# Minibinder variants against a Wolbachia leucine-rich repeat protein

The binder covered an exposed β-strand of the target, the loop that follows it and one face of a neighbouring helix. The target was a leucine-rich repeat domain-containing protein from Wolbachia, and the sequence used may represent a single domain. All structures and binding effects described here came from computation rather than measurement.

Target sequence: MNFSEYVKENKLFLTNVRVDINQLISFLQENKNITELSLENCHIGDEGAKALADGNLTNLTLLDLNSNHIG

Starting minibinder, 81 residues: SKLKLVMRNFDDYPLIMKVLSGLPKKTQNELDKAYEKHKKLAEKAKSKKERKKVKKEFEKEFSKIMEKHGLGNIEFEFPDN

Backbone model:
């Protein structure tokens, strides 16, 4: 998946796609100018949310989770 | 720096708490109790207006608990849709 196509300025907005959470975390770590993450219906689940917390994403100033069901 | 967490549905709460899993257990337990109370109130609500009021009450209590534990640098919003 090419995350850079979903970036506008400092915001990464993903909607209606299945997201590989490890790839997303790696991308955010390499692109520290991204401070806002919005995930709508991306099926990240419990393990995805924990991975975001464990990913040391200290540059994020906004996390917007919408309809990301567990499982 | 300041972090803003946005929750859109009560069903998103477990994901929010996984993001906040590094918080002290006492803080997490207080948030969980507030969540369960307001989720039940929302399930019993008889109108959209009543459900919106319950969402706002949870937003306020969540923020109060965070402030009480010195975590006011994390903003929490539970907007209407």
């Amino acid at each position: 998946m090419n995350f850079s196509e979903y970036v506008k300025e400092n915001k990464l907005f993903l909607t209606n796609v299945r997201v590989d959470i490890n790839q997303l975390i790696s991308f955010l770590q390499e692109n520290k100018n991204i401070t806002e993450l919005s995930l709508e219906n991306c099926h990240i689940g419990d393990e995805g949310a924990k991975a975001l917390a464990d990913g040391n994403l200290t540059n994020l100033t906004l996390l917007d989770l919408n309809s990301n069901h567990i499982g | 720096s300041k972090l803003k967490l946005v929750m859109r549905n009560f069903d998103d709460y477990p994901l929010i708490m996984k993001v906040l899993s590094g918080l002290p257990k006492k803080t997490q337990n207080e948030l969980d109790k507030a969540y369960e109370k307001h989720k039940k109130l929302a399930e019993k609500a008889k109108s959209k207006k009543e459900r919106k009021k319950v969402k706002k009450e949870f937003e306020k209590e969540f923020s109060k608990i965070m402030e009480k534990h010195g975590l006011g640098n994390i903003e929490f919003e539970f907007p209407d849709n």

In the starting model, the binder's first strand, Leu3 to Val6, ran alongside target Thr61 to Leu65, joined by backbone hydrogen bonds. Binder Arg8, in the next loop, formed a salt bridge with target Asp64. On the binder's first helix, Asp12 hydrogen-bonded to the backbone of target Ser67, while Leu15, Lys18 and Val19 gathered around target Ala49.

All mutations were in the binder. Each variant was built from and compared with the template, meaning the best design up to that point, and its mutations were carried forward only where stated.

1. Lys4Arg/Asp11Glu, checked in silico, looked like an upgrade and became the template. On the strand, Arg4 kept the lysine's backbone hydrogen bonds to target Thr61 and Leu63 and its packing against target Leu62. In the helix, the longer Glu11 just reached target His69, whereas Asp11 had lacked a steady partner. These small differences did not clearly explain the gain, and neither mutation could be credited alone.

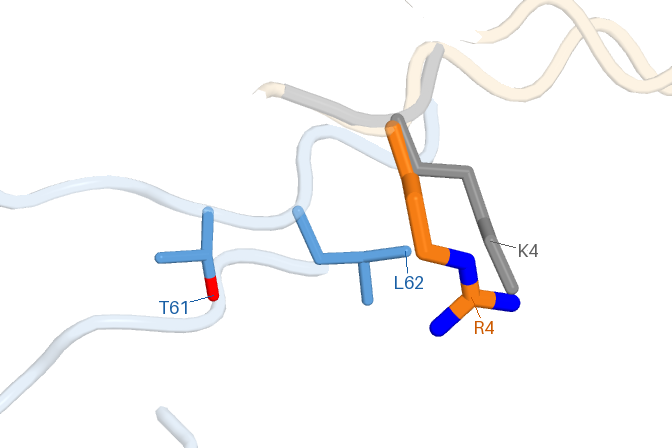
Lys4Arg is shown with the old side chain in gray, the new one in orange and target Thr61 and Leu62 in blue. Only one of the repeated predictions is pictured each time, with dashes for its possible hydrogen bonds; the discussion ignores those that don't recur across predictions.

2. The prediction for Asn9Tyr was that binding would probably be compromised. Asn9, in the binder's loop, had hydrogen-bonded to target Asn66 and Ser67, which the tyrosine only brushed. New contacts from binder Glu11 and Asp12 to target His69 did not make up the difference. A compact amide apparently suited this polar loop better than a bulky ring.

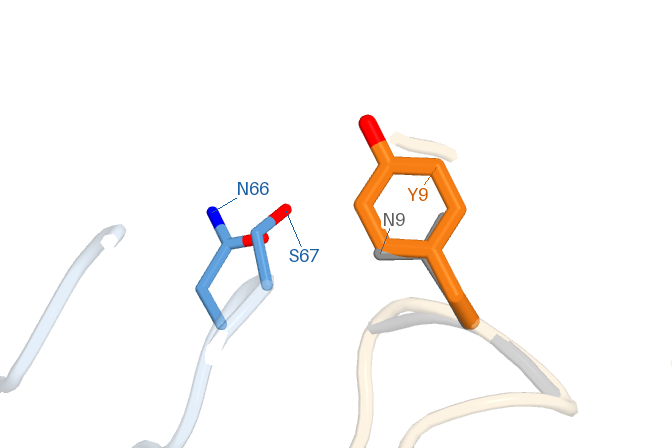
Asn9Tyr is shown beside target Asn66 and Ser67.

3. The modelled Leu3Glu mutant looked like a step backward. Leu3 had rested against target Thr61 and Leu62 at the start of the paired strands, but glutamate kept only a faint contact with the threonine. Trading a hydrophobic side chain for a charged one probably cost useful packing.

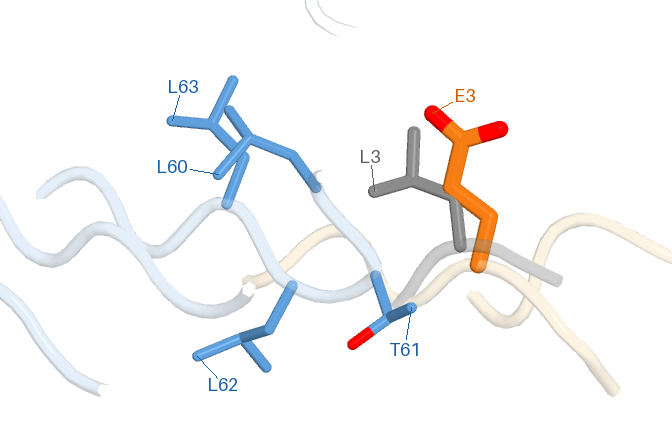
Leu3Glu is shown with target Leu60, Thr61, Leu62 and Leu63.

4. Checked in silico, Val6Gln/Lys18Arg came out as a downgrade. Gln6 preserved the strand pairing and added contact with target Leu62, while Arg18 lay against target Asp46 as the lysine had. Although some packing appeared elsewhere, binder Arg8 lost its salt bridge to target Asp64, and binder Asn9 its hydrogen bond to target Asn66. Those losses may have outweighed the gains, but the two mutations' effects could not be separated.

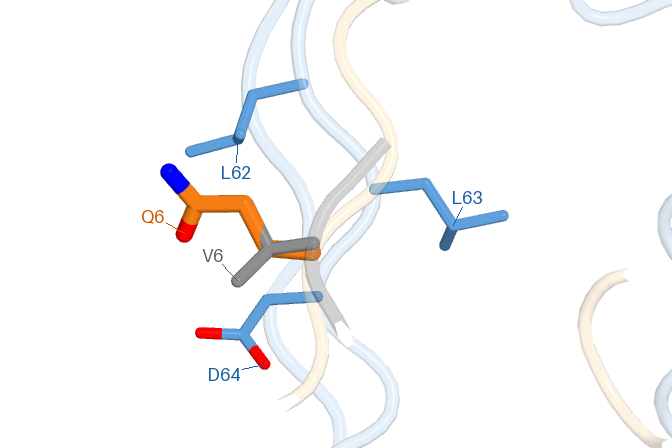
Val6Gln is shown with target Leu62, Leu63 and Asp64.

5. With Arg4Trp, binding was expected to be severely compromised. Tryptophan made the same backbone bonds as arginine and still lay against target Leu62. The only contact lost was a distant one, between binder Leu15 and target Gly45, so the contacts did not explain a drop this large.

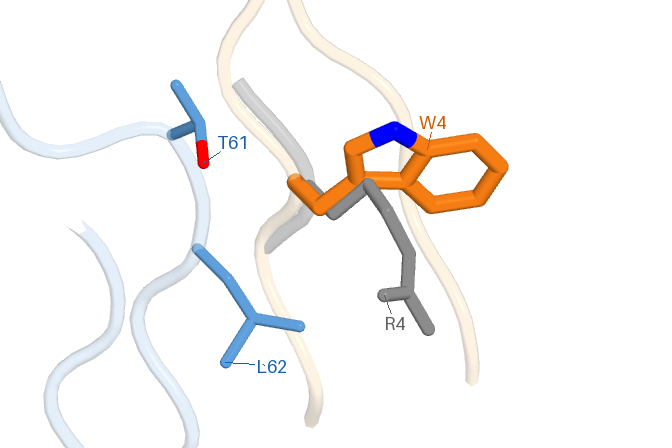
Arg4Trp is shown beside target Thr61 and Leu62.

6. The Leu15Tyr mutant looked like a large step backward in the prediction. Leu15 had nestled between the target's helix, strand and loop, touching Ile44, Gly45, Ala49, Leu65 and Asn68. Tyrosine merely grazed target Ala49 and Leu65, and binder Val19 also came away from that alanine. The ring was probably too large for the space that leucine filled.

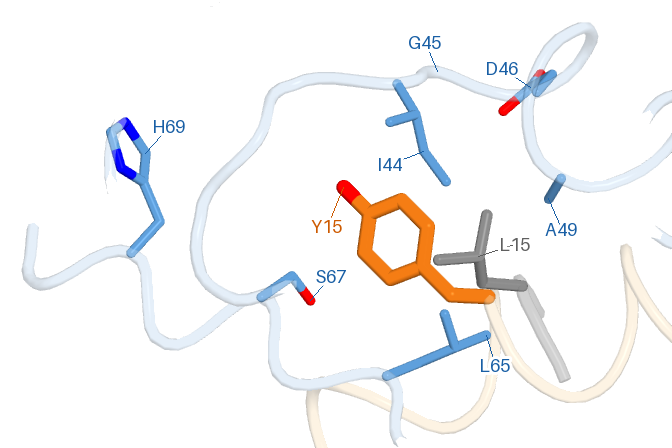
Leu15Tyr is shown among target residues including Ile44, Gly45, Ala49 and Leu65.

7. An in silico check of Lys18Tyr indicated a downgrade. Tyrosine retained this helix position's packing against target Asp46 and added a hydrogen bond to it. The contacts left the decline unexplained, and showed that an extra hydrogen bond need not improve a design.

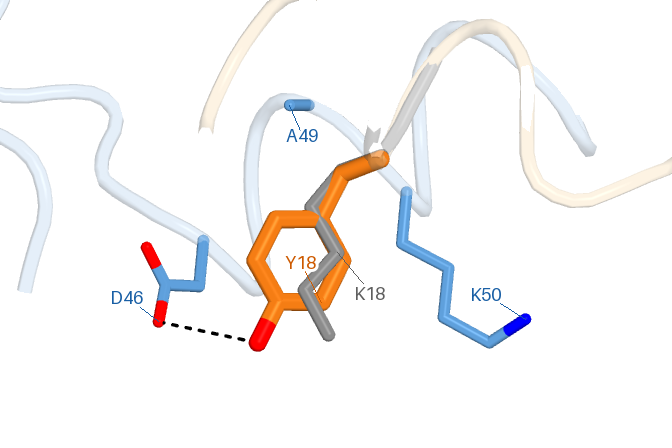
Lys18Tyr is shown with target Asp46, Ala49 and Lys50.

8. Leu3Asp, according to the model, would probably compromise binding. The leucine's packing against target Thr61 and Leu62 gave way to glancing contacts with target Leu60 and Thr61. New hydrogen bonds from binder Arg8 and Asp12 to the target backbone did not compensate. As with glutamate, a carboxylate seemed a poor substitute for a nonpolar side chain here.

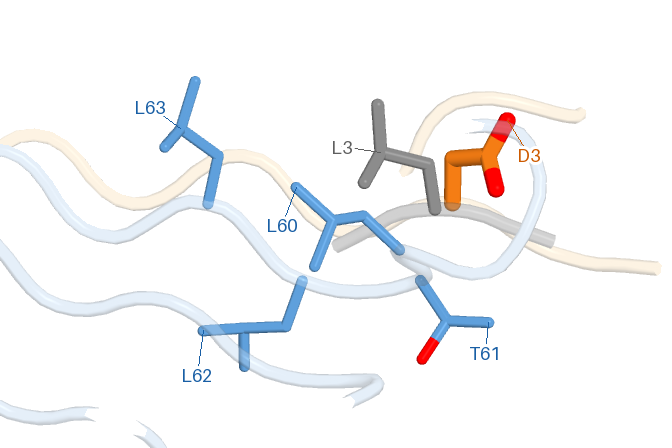
Leu3Asp is shown with target Leu60, Thr61, Leu62 and Leu63.

9. As modelled, the Leu15Glu mutant looked like a major step backward. The binder could no longer be placed reliably on the target, so no new contacts could be described. A likely cause was the cost of burying a charge in the largely nonpolar recess that Leu15 had occupied.

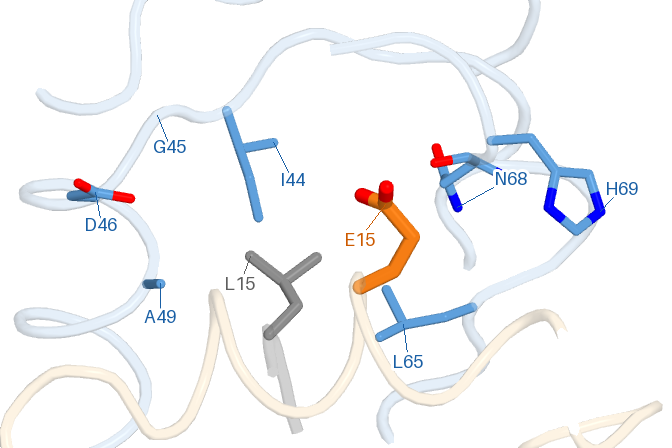
Leu15Glu is shown among target residues including Ile44, Ala49, Leu65 and Asn68.

10. Arg4Ile/Arg8Lys, checked in silico, looked like a substantial downgrade. Ile4 kept the strand contacts, and Lys8 kept both the salt bridge to target Asp64 and the packing against target Asn66. Between them, binder Val6 gained contact with target Leu62 but lost its backbone bond to target Leu65. Frayed strand pairing may have contributed, though neither mutation was tested alone.

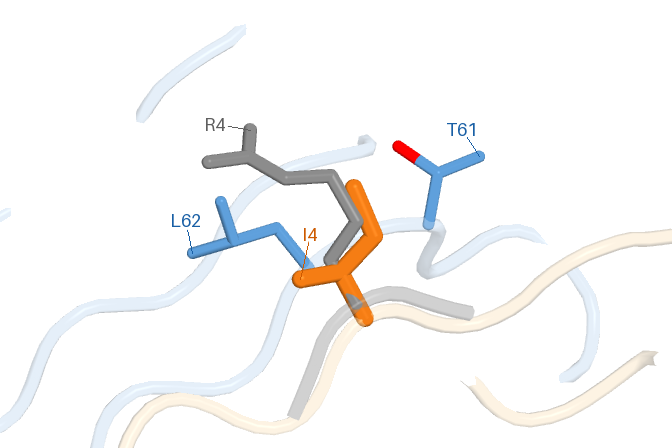
Arg4Ile is shown beside target Thr61 and Leu62.

11. With Val6Lys/Asp12Leu, predicted binding was badly compromised. In the template, Val6 had paired with the target strand and Asp12 had bonded to the backbone of target Ser67, but the variant gave no trustworthy bound arrangement. Leucine's side chain cannot accept a hydrogen bond, which offered one explanation, although the lysine could also have been responsible.

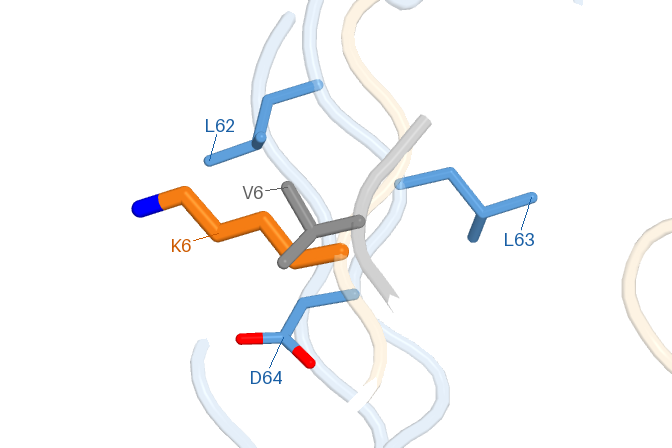
Val6Lys is shown with target Leu62, Leu63 and Asp64.

12. The Leu3Ala/Asp12Asn mutant looked like a large computed setback. Its position on the target was too uncertain for contacts to be assigned. Alanine removed most of the side chain that had met target Thr61 and Leu62, and asparagine removed the charge beside target Ser67. Either change, or both, might have mattered.

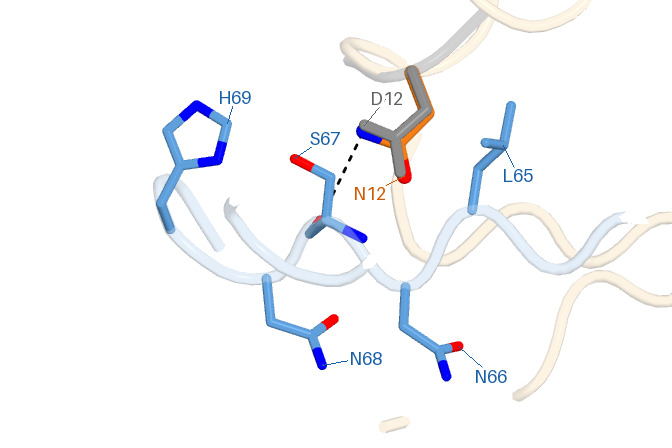
Asp12Asn is shown with target Leu65, Asn66, Ser67, Asn68 and His69.

13. In silico, Leu15Pro looked like a severe downgrade. The leucine's well-defined seat around target Ala49 and Leu65 was replaced by an uncertain placement of the binder. Proline lacks both leucine's reach and a backbone NH, so it may have disturbed the binder's helix as well as leaving the recess unfilled.

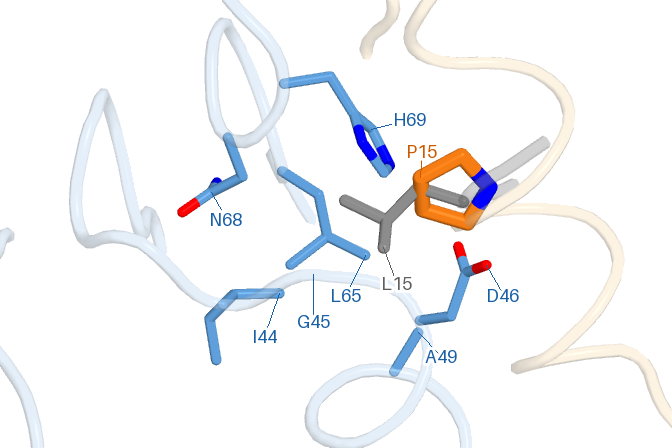
Leu15Pro is shown among target residues including Ile44, Ala49, Leu65 and Asn68.

14. The prediction for Lys18Ile was that binding would probably be improved, and this variant became the template. Where lysine had met only target Asp46, isoleucine also lay against target Ala49 and Lys50. Binder Asp12 gained a hydrogen bond to the backbone of target Asn68, while binder Leu15 lost contact with target Leu65. A compact, branched hydrophobic side chain seemed to fit this helix face better than lysine or tyrosine, probably by covering the alanine and the carbon portions of its charged neighbours.

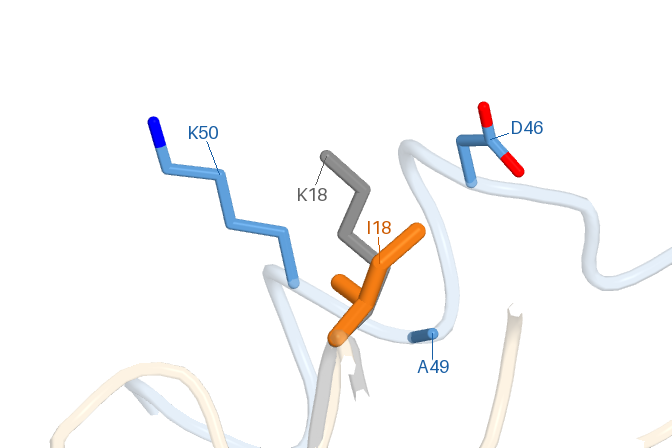
Lys18Ile is shown with target Asp46, Ala49 and Lys50.

15. The modelled Asp12Asn mutant looked like a big step backward. Asp12 had rested against target Asn66 and hydrogen-bonded to the backbone of target Ser67 and Asn68, whereas asparagine only skimmed this region. Despite some new packing elsewhere, binder Val6 lost its backbone bond to target Leu65, and binder Asn9 its bond to target Ser67. Since the two side chains are similar in size, the result suggested that the loop's backbone favored a carboxylate as its acceptor.

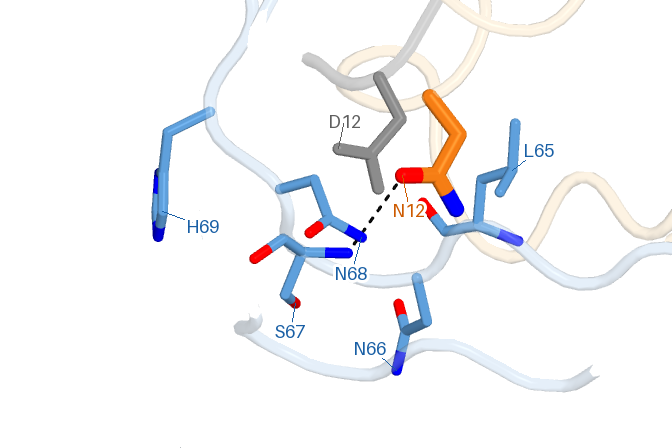
Asp12Asn is shown beside the target segment from Leu65 to His69.

16. Checked computationally, Arg8His/Ile18Met looked like a downgrade. His8 replaced the salt bridge to target Asp64 with a hydrogen bond and packing. Met18 still touched target Ala49 and Lys50 but not Asp46, and binder Asp12 lost its bond to target Asn68. Weaker charge pairing and a looser helix fit were both plausible causes, and this variant could not distinguish them.

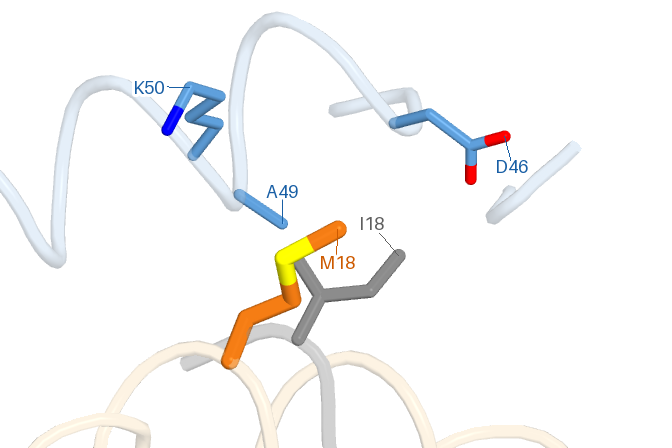
Ile18Met is shown with target Asp46, Ala49 and Lys50.

17. With Pro14Arg, binding was expected to improve, and the mutation joined the template. Pro14, in the binder's first helix, had made only slight contact with target His69. Arginine extended to target Asp46, lying against it and forming a salt bridge. The gain probably came from giving this acidic residue a positive partner while Ile18 kept its packing nearby.

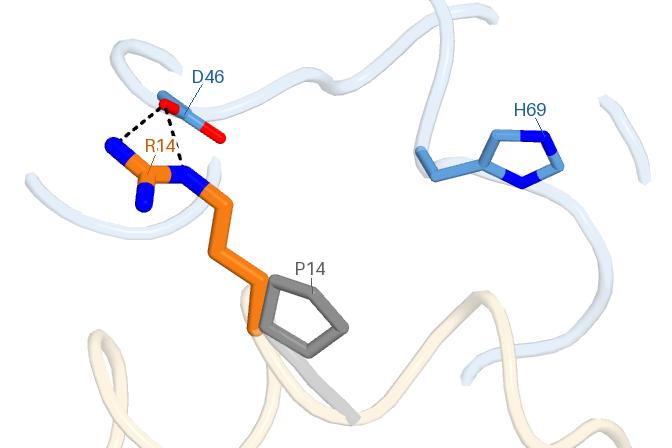
Pro14Arg is shown with target Asp46 and His69.

18. In the model, the Asp12Glu mutant looked like a step backward. Glutamate kept the contacts with target Asn66 and Ser67 but lost the hydrogen bond to the backbone of target Asn68. Binder Asn9 also lost its bonds to the target loop, and binder Val6 its backbone bond to target Leu65. With the charge unchanged, the extra methylene probably upset the spacing of this polar network.

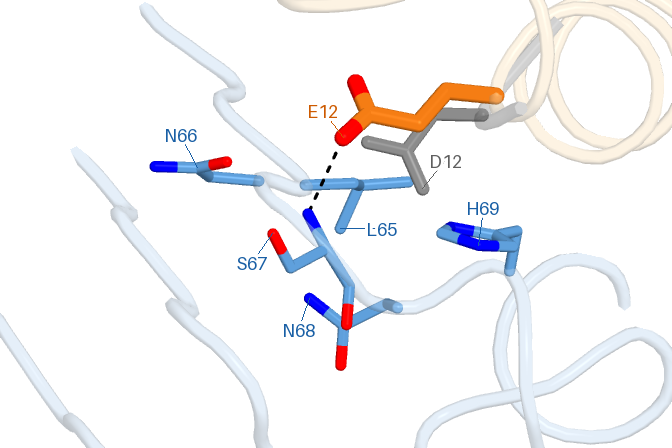
Asp12Glu is shown beside the target segment from Leu65 to His69.

19. Pro79Lys, checked in silico, looked like a major downgrade. Pro79, in a loop near the binder's C-terminus, had made no lasting contact with the target. Lysine formed a salt bridge with target Asp64, but binder Arg8 lost its own bridge to that residue, and binder Asn9 lost its bonds to target Asn66 and Ser67. The new charge appeared to compete for an occupied partner, and removing proline may also have loosened the loop.

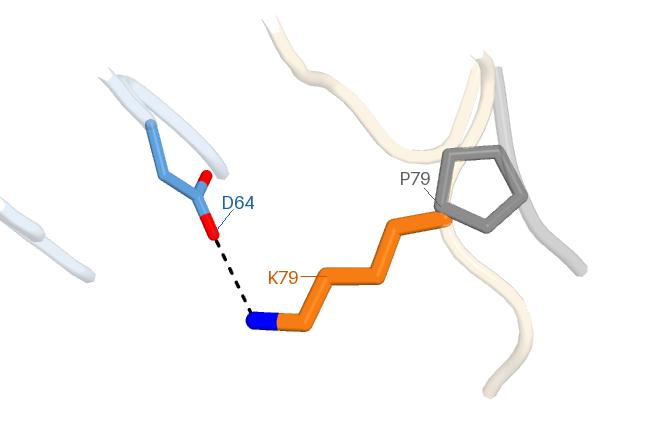
Pro79Lys is shown with target Asp64.

The best design overall was variant 17, which carried Lys4Arg/Asp11Glu/Pro14Arg/Lys18Ile. It was predicted to be far better than the starting binder, and its interface was modelled with confidence.

Final sequence: SKLRLVMRNFEDYRLIMIVLSGLPKKTQNELDKAYEKHKKLAEKAKSKKERKKVKKEFEKEFSKIMEKHGLGNIEFEFPDN

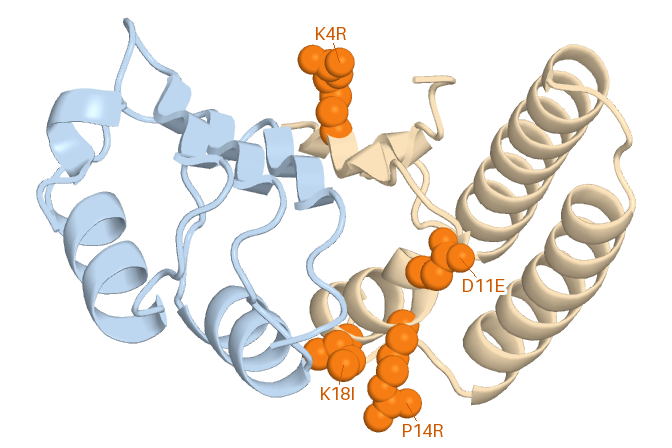
The whole final complex is shown with the target in pale blue, the binder in pale orange and the side chains that differ from the start as orange spheres.

Taken together, the predictions favored a binder that paired a strand with target Thr61 to Leu65 through the backbone of its positions 4 and 6. Along that strand, hydrophobic Leu3 did better than either acidic residue, and Leu5 and Val6 supplied further packing. Arginine at position 4 did far better than tryptophan, despite similar contacts.

Around target Asp64 and the following loop, the predictions favored closely fitted polar side chains: binder Arg8 for the salt bridge, Asn9 for hydrogen bonds and the short carboxylate of Asp12 for the target backbone. Against the target helix, they favored aliphatic side chains, with binder Leu15 in the recess and Ile18 and Val19 over target Ala49, together with a positive Arg14 beside target Asp46.

The predictions argued against an aromatic, acidic or proline residue at binder position 15, tyrosine at 9 or 18, even conservative replacements of Asp12, and a second positive charge competing for target Asp64.